The target is shikimate kinase from a SAR86 cluster bacterium.

Target sequence: MNIFIVGPMGSGKSTVGKIIANELFLSFLDTDDEIEKSTGVTIDWIFDLEGEEGFRKRESSILRDLAEKNSIVLSTGGGIILCDKNRDLLSARGTVFYLDTPIDIQLERTSKDQDRPLLKDGDPKQILTDLHEKREDLYHSVADYVVETSNKSSQEVANEIIKLVKSYG

Starting binder sequence: SREELIELAEKAMELAEEIMEKFPDSEYYELLKAMYEMLSRKRERIKKAASEEYYPYYREEFLKARNRLIEIYEELQ

Predicted complex (target, then binder):
Amino acid sequence: MNIFIVGPMGSGKSTVGKIIANELFLSFLDTDDEIEKSTGVTIDWIFDLEGEEGFRKRESSILRDLAEKNSIVLSTGGGIILCDKNRDLLSARGTVFYLDTPIDIQLERTSKDQDRPLLKDGDPKQILTDLHEKREDLYHSVADYVVETSNKSSQEVANEIIKLVKSYG
Amino acid sequence: SREELIELAEKAMELAEEIMEKFPDSEYYELLKAMYEMLSRKRERIKKAASEEYYPYYREEFLKARNRLIEIYEELQ
């Protein structure tokens, strides 16, 4: 059983994913962490030297490796769904949960993190709004289930996913 | 084949709809709705151009969904 978590930056994917993995006795993985492990450098460094195009190539490559595994919870980068082959792989190899998070909550959570390459240059709220408009349909197109996160703790969001997975059998 | 997968998904969706119509107040209603939507989205991805190498994974998932729906239907009768 593979659980894949998609959604924008600031949606809590990694925190929620760690809770689910611990409670279901699955291995937790994060695509950004695995890219950093495989390259030996930070995501920020990859964007600075290789640009977004270079990062997306590495992101797709790491996803292919990780999706071959079983019994994982995978937290994915917010832009993972931009590539159609990534969406095919996510849909085929796991159960996909979209964490639908309002822009104001995304903004609040990302304001505490200074190392977000896509937010460096410009108004963070406008950038998050533009990303939402570009990506919303893609998240919905790949998601098996949508979880609204507003007014819920990471534990409550995780519990909702765990309950659904257990009820499915 | 692609057509066989689509038919399997559609038959499971019909079963989910039948259960929801017969038992609209069951404790499973939200799960049934969610399963219907998941089957529909994966069916659309198969129609659109999912790689044939992934067909065994889709087939396994659709069979699991169907078997779960049969279990729910039997429990509610």

All structures and effects below are computational predictions, not measurements, and real binding may differ.

## Design 1

Four mutations to the starting binder, L to F at position 31, A to Y at 34, R to P at 41 and Y to E at 58, are together predicted to diminish binding. The variant cannot be placed reliably on the target. Originally, L31 and A34 rest against target S167 and Y145, R41 hydrogen-bonds to the backbone of target A143 and D144, and Y58 to target S91. Proline may disrupt helix 2, but no mutation is isolated. The starting design remains the incumbent.

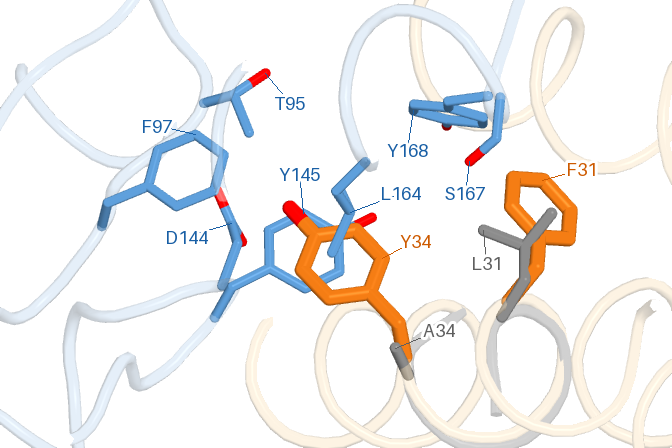
A to Y at 34 and L to F at 31, overlaid on the earlier pose near target Y145 and S167, with old side chains gray, new ones orange and target residues blue. Throughout, dashed lines are the polar contacts of just the one model drawn; the discussion ignores those that don't recur across predictions.

## Design 2

Combining L to T at position 31, A to N at 49, E to D at 61 and R to L at 68 is predicted to diminish binding sharply, and no dependable pose emerges. Leucine cannot reproduce the hydrogen bond from R68 to the backbone of target S167, and threonine offers that serine less nonpolar surface than L31. Either could contribute, as could the mutations at 49 and 61, where contact was minimal.

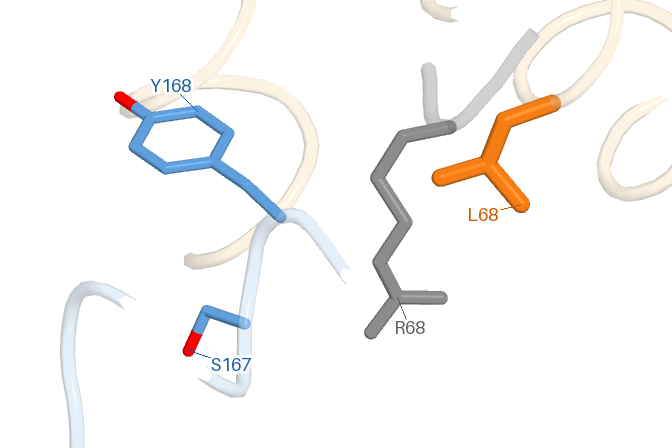
R to L at 68, with target S167 and Y168.

## Design 3

Y to N at position 54 and K to V at 64, both in helix 3, are predicted to boost binding. Y54 lies against target D88, L89 and A92; the smaller asparagine keeps A92 and hydrogen-bonds to target D88 and R93. Binder Y58 and the S51 backbone also gain hydrogen bonds to D88, while binder E53 forms a salt bridge with R93. Position 64 makes no stable contact before or after, which suggests, without proving, that N54 is responsible. Both mutations enter the incumbent.

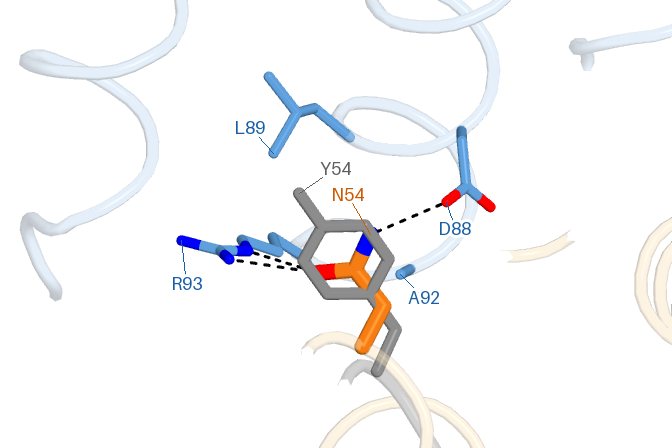
Y to N at 54, with target D88, L89, A92 and R93.

## Design 4

With Y to F at position 57, predicted binding is essentially unchanged. Either ring sits against target A92 and R93, so the hydroxyl appears dispensable. The incumbent keeps tyrosine.

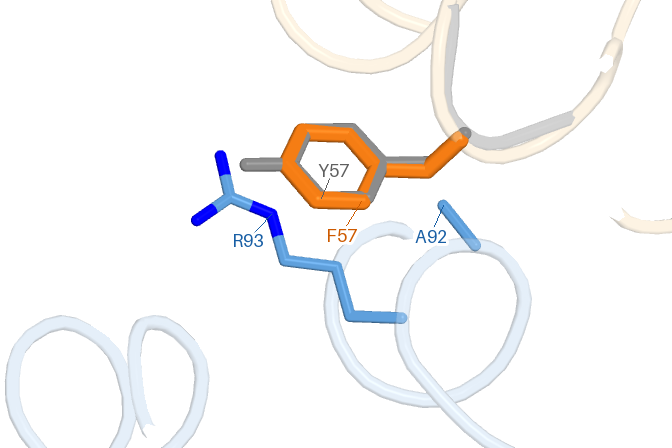
Y to F at 57, with target A92 and R93.

## Design 5

E to D at position 53 is predicted to diminish binding. Aspartate keeps the charge but is a methylene shorter, and the salt bridge with target R93 disappears. Hydrogen bonds from binder S51, N54 and Y58 to target D88 go too, suggesting that the reach of glutamate helps seat this whole region. E53 stays.

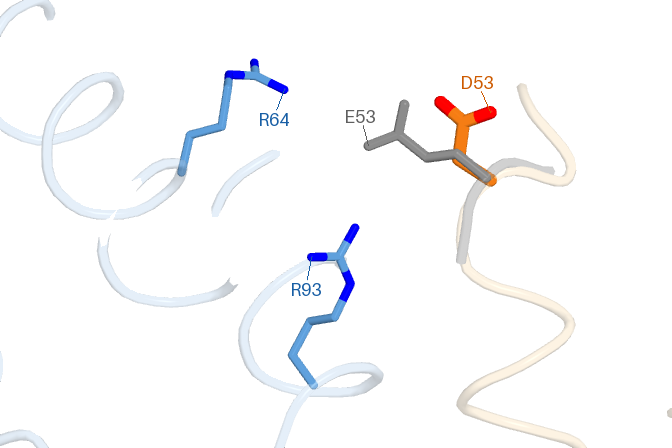
E to D at 53, with target R64 and R93.

## Design 6

Mutating R to I at position 45, in helix 2, is predicted to diminish binding. Arginine forms a salt bridge with target D84, despite lying near the like-charged target R87. Isoleucine meets target D88 and V142 but cannot pair with an acid. More distant contacts also lapse, including binder A34 with target Y145 and binder R68 with the target S167 backbone. A long, charged side chain seems better suited here, and R45 is retained.

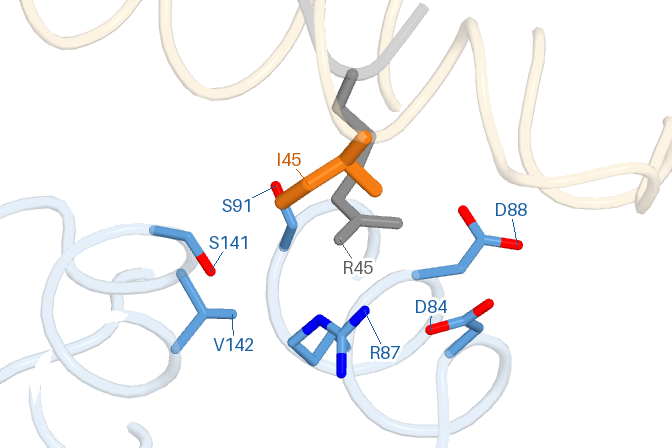
R to I at 45, with target D84, R87, D88 and V142.

## Design 7

A boost in binding is predicted for E to Q at position 61, in helix 3. Glutamate only grazes target S91, A92 and G94, whereas glutamine hydrogen-bonds to the backbone of S91 and A92. The likely reason is that an amide can donate to backbone carbonyls and a carboxylate cannot. Binder Y58 adds a hydrogen bond to the target D88 backbone, and binder M38 reaches target Y168. Q61 is carried forward.

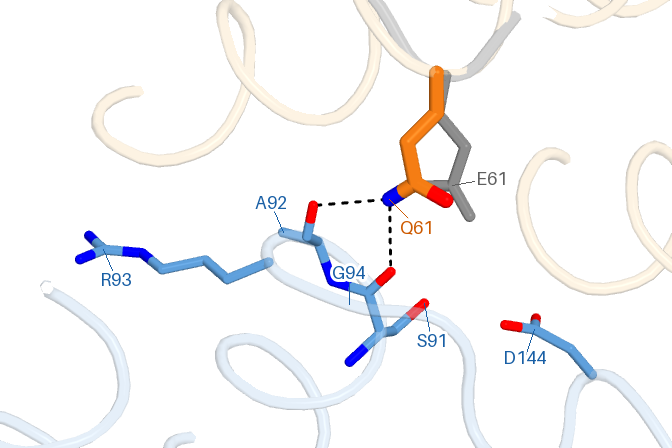
E to Q at 61, with target S91, A92 and G94.

## Design 8

Q to D at position 61 is predicted to diminish binding. Aspartate merely brushes target S91 and A92, and binder Y58 loses its hydrogen bonds to S91 and the target D88 backbone. Both acids thus fare worse than glutamine, consistent with a need for a donor. The incumbent stands.

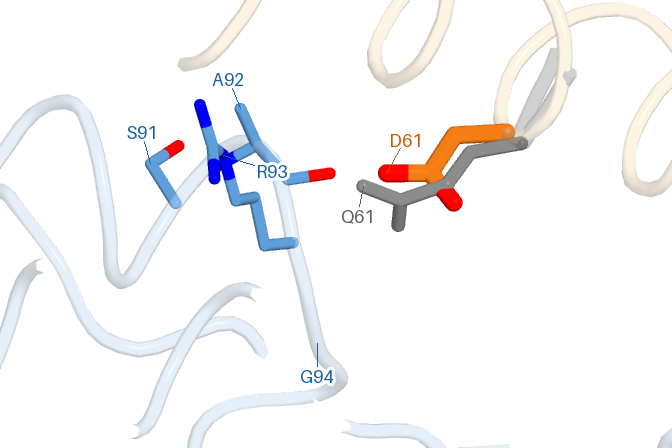
Q to D at 61, with target S91 and A92.

## Design 9

A to F at position 49, in the loop between helices 2 and 3, leaves predicted binding about level. The ring settles against target D84, K85 and D88, where alanine made little contact. Binder R45 meanwhile trades its salt bridge with D84 for hydrogen bonds to target S91 and the S141 backbone. Gains and losses may cancel, and alanine is kept.

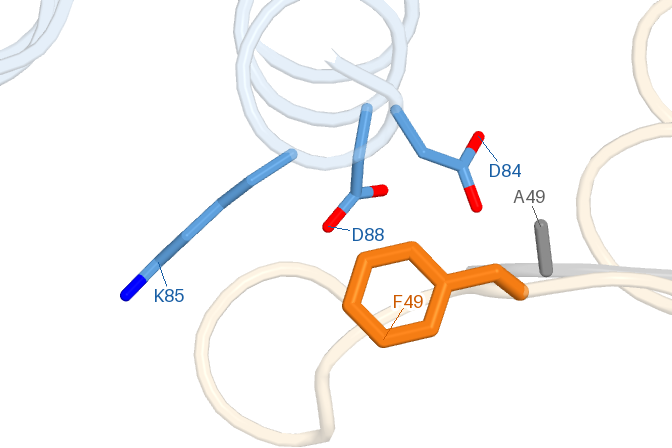
A to F at 49, with target D84, K85 and D88.

## Design 10

For K to Q at position 42, in helix 2, the prediction is severely diminished binding, with no trustworthy placement. Lysine forms a salt bridge with target D144 and hydrogen-bonds to the backbone of target S91 and G94. Shorter and neutral, glutamine probably cannot link these groups. K42 remains.

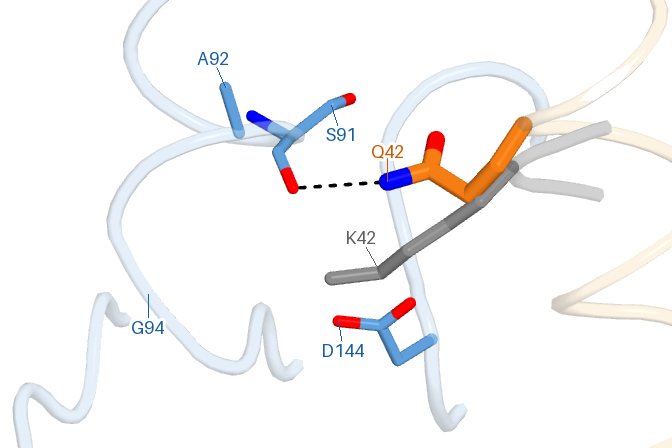
K to Q at 42, with target S91, G94 and D144.

## Design 11

E to L at position 53 is predicted to diminish binding greatly. Leucine cannot form the salt bridge with target R93, and the complex becomes uncertain. Together with the aspartate result, this suggests that both charge and length matter. The mutation is discarded.

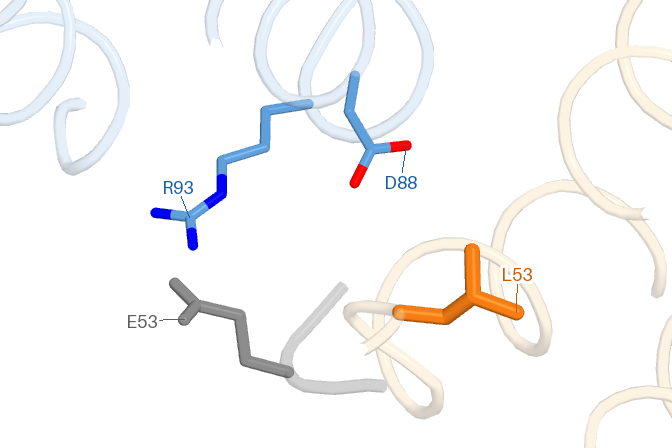
E to L at 53, overlaid on the earlier pose with target D88 and R93.

## Design 12

Changing Y to E at position 58 is predicted to diminish binding steeply, leaving no credible pose. Tyrosine covers target S91 and A92 and hydrogen-bonds to target D88 and S91. Glutamate removes the ring and the donor, and would bring negative charge close to D88. The incumbent keeps Y58.

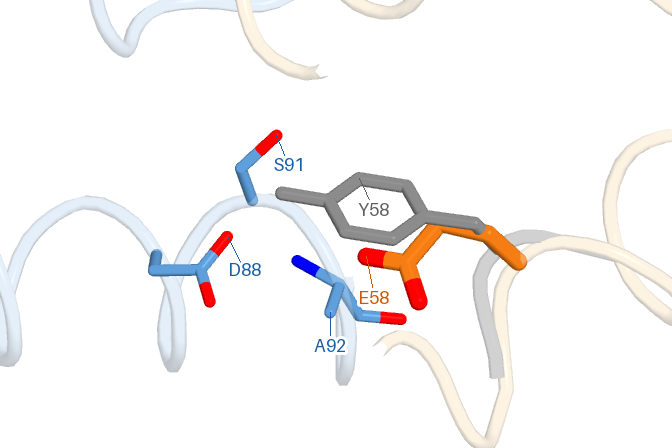
Y to E at 58, overlaid on the earlier pose with target D88, S91 and A92.

## Design 13

R to V at position 41, in helix 2, is predicted to boost binding. Arginine lies along target D144 and hydrogen-bonds to its backbone, while valine only skims target S141 through D144. Binder M38 also loses target Y168. The contacts do not explain the gain, although a smaller residue might relieve crowding beside binder K42. V41 joins the incumbent.

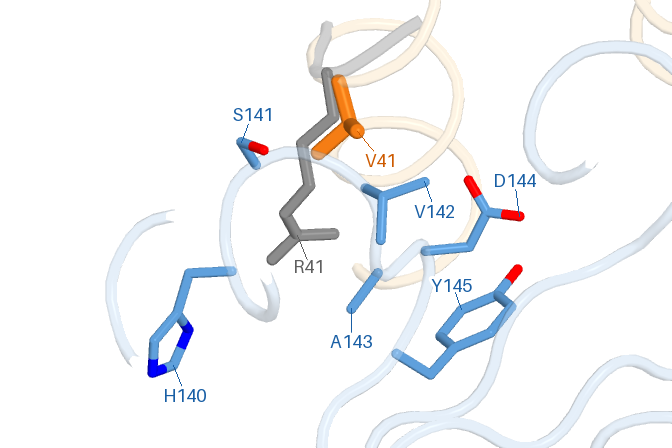
R to V at 41, with target S141, V142, A143 and D144.

## Design 14

V to F at position 64, in helix 3, is predicted to boost binding. Valine has no lasting contact, but phenylalanine reaches Y168 and G169 at the target's C terminus. The ring plausibly extends the buried surface there, and F64 is adopted.

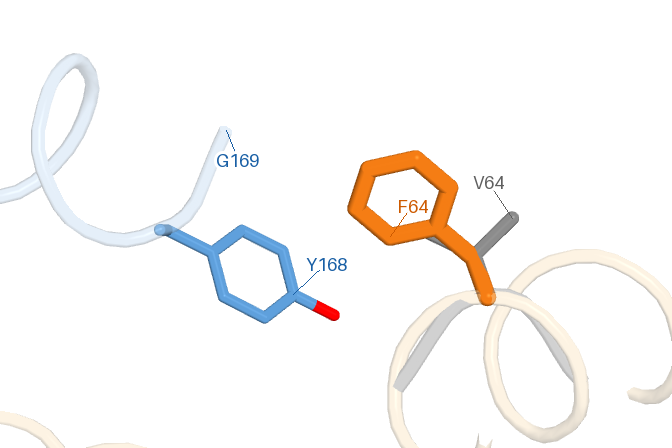
V to F at 64, with target Y168 and G169.

## Design 15

A to Y at position 49 is predicted to diminish binding markedly. Tyrosine presses against target R87 and D88, and binder R45 exchanges its salt bridge with target D84 for hydrogen bonds to the backbone of target S141 and V142. Phenylalanine broke the same bridge at no net cost, so that loss alone cannot explain the drop. The incumbent is unchanged.

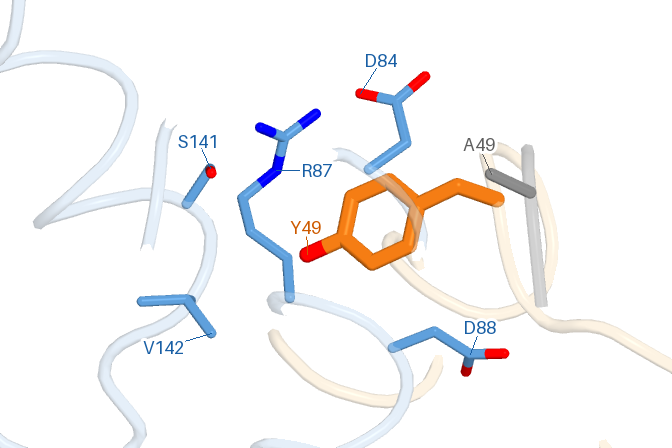
A to Y at 49, with target D84, R87 and D88.

## Design 16

Together, A to I at position 34, A to Y at 49, S to A at 51 and Y to F at 57 are predicted to boost binding. In helix 2, I34 keeps target Y145 and additionally reaches target L164, a good nonpolar match. A51 preserves the backbone hydrogen bond to target D88, and F57 stays against target A92 and R93. Y49 now hardly meets the target, and binder R45 retains its salt bridge with target D84, though it loses one with D88. The effect of Y49 thus seems to depend on context. I34 is a plausible contributor but is not tested alone. All four mutations are carried forward.

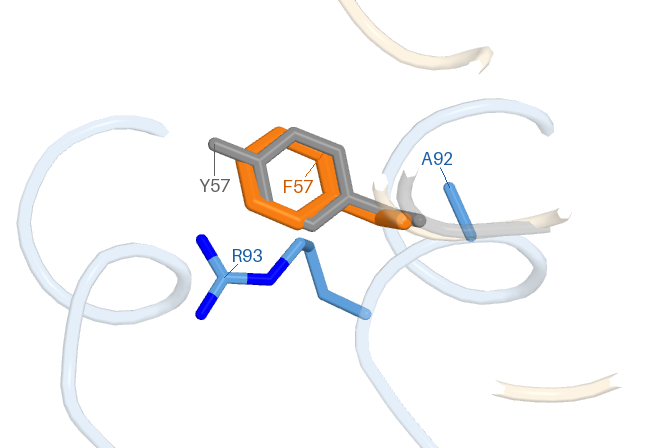
Y to F at 57, with target A92 and R93.

## Design 17

F to L at position 64 is predicted to diminish binding substantially. Leucine loses contact with target Y168, and binder R45 leaves target D88. Like valine, leucine apparently lacks the reach or flat face of the ring. F64 is retained.

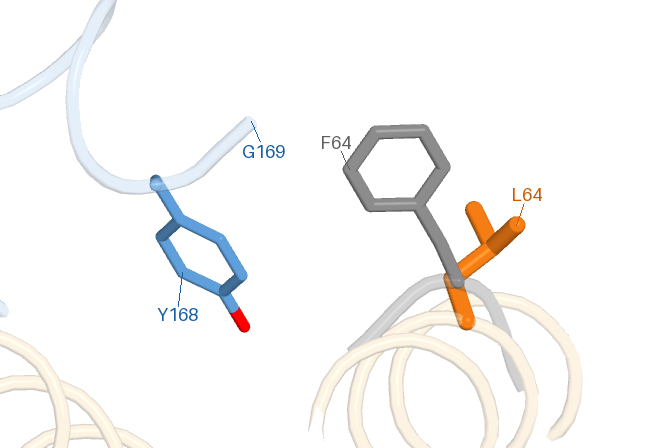
F to L at 64, with target Y168 and G169.

## What the predictions favor

Design 16 is the best overall, with a confidently modelled interface and far stronger predicted binding than the start.

Final binder sequence: SREELIELAEKAMELAEEIMEKFPDSEYYELLKIMYEMLSVKRERIKKYAAEENYPFYREQFLFARNRLIEIYEELQ

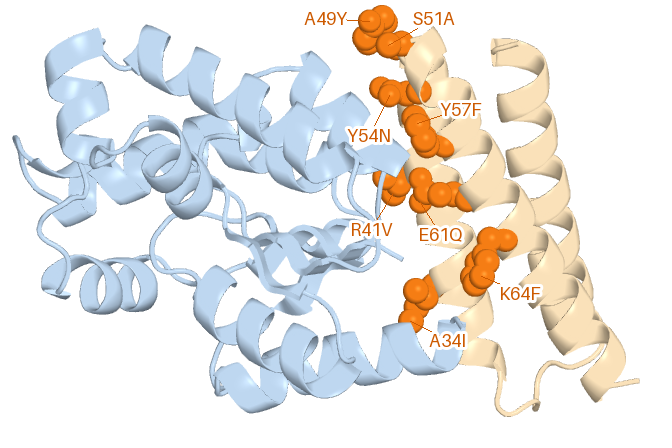
The final complex, with the target pale blue, the binder pale orange and side chains that differ from the start as orange spheres.

Around target D84 through G94 and D144, the predictions favor precise polar partners: lysine at binder position 42, arginine at 45, tyrosine at 58, glutamine at 61 and probably asparagine at 54. Glutamate is preferred at 53, although its salt bridge with target R93 is not a steady feature of the final complex. Either phenylalanine or tyrosine serves at 57.

Near target Y145, L164, S167 and Y168, they favor an aromatic ring at binder position 64. Nonpolar L31, I34, M35 and M38 and the backbone-binding R68 complete this side of the binder, though their individual contributions are untested. At 41, valine is favored over arginine.

The changes to avoid are removing the charge at 42, 45 or 53, shortening 53, placing acids at 58 or 61, and using aliphatic residues at 64. A large ring at 49 brings no predicted benefit alone and can be costly.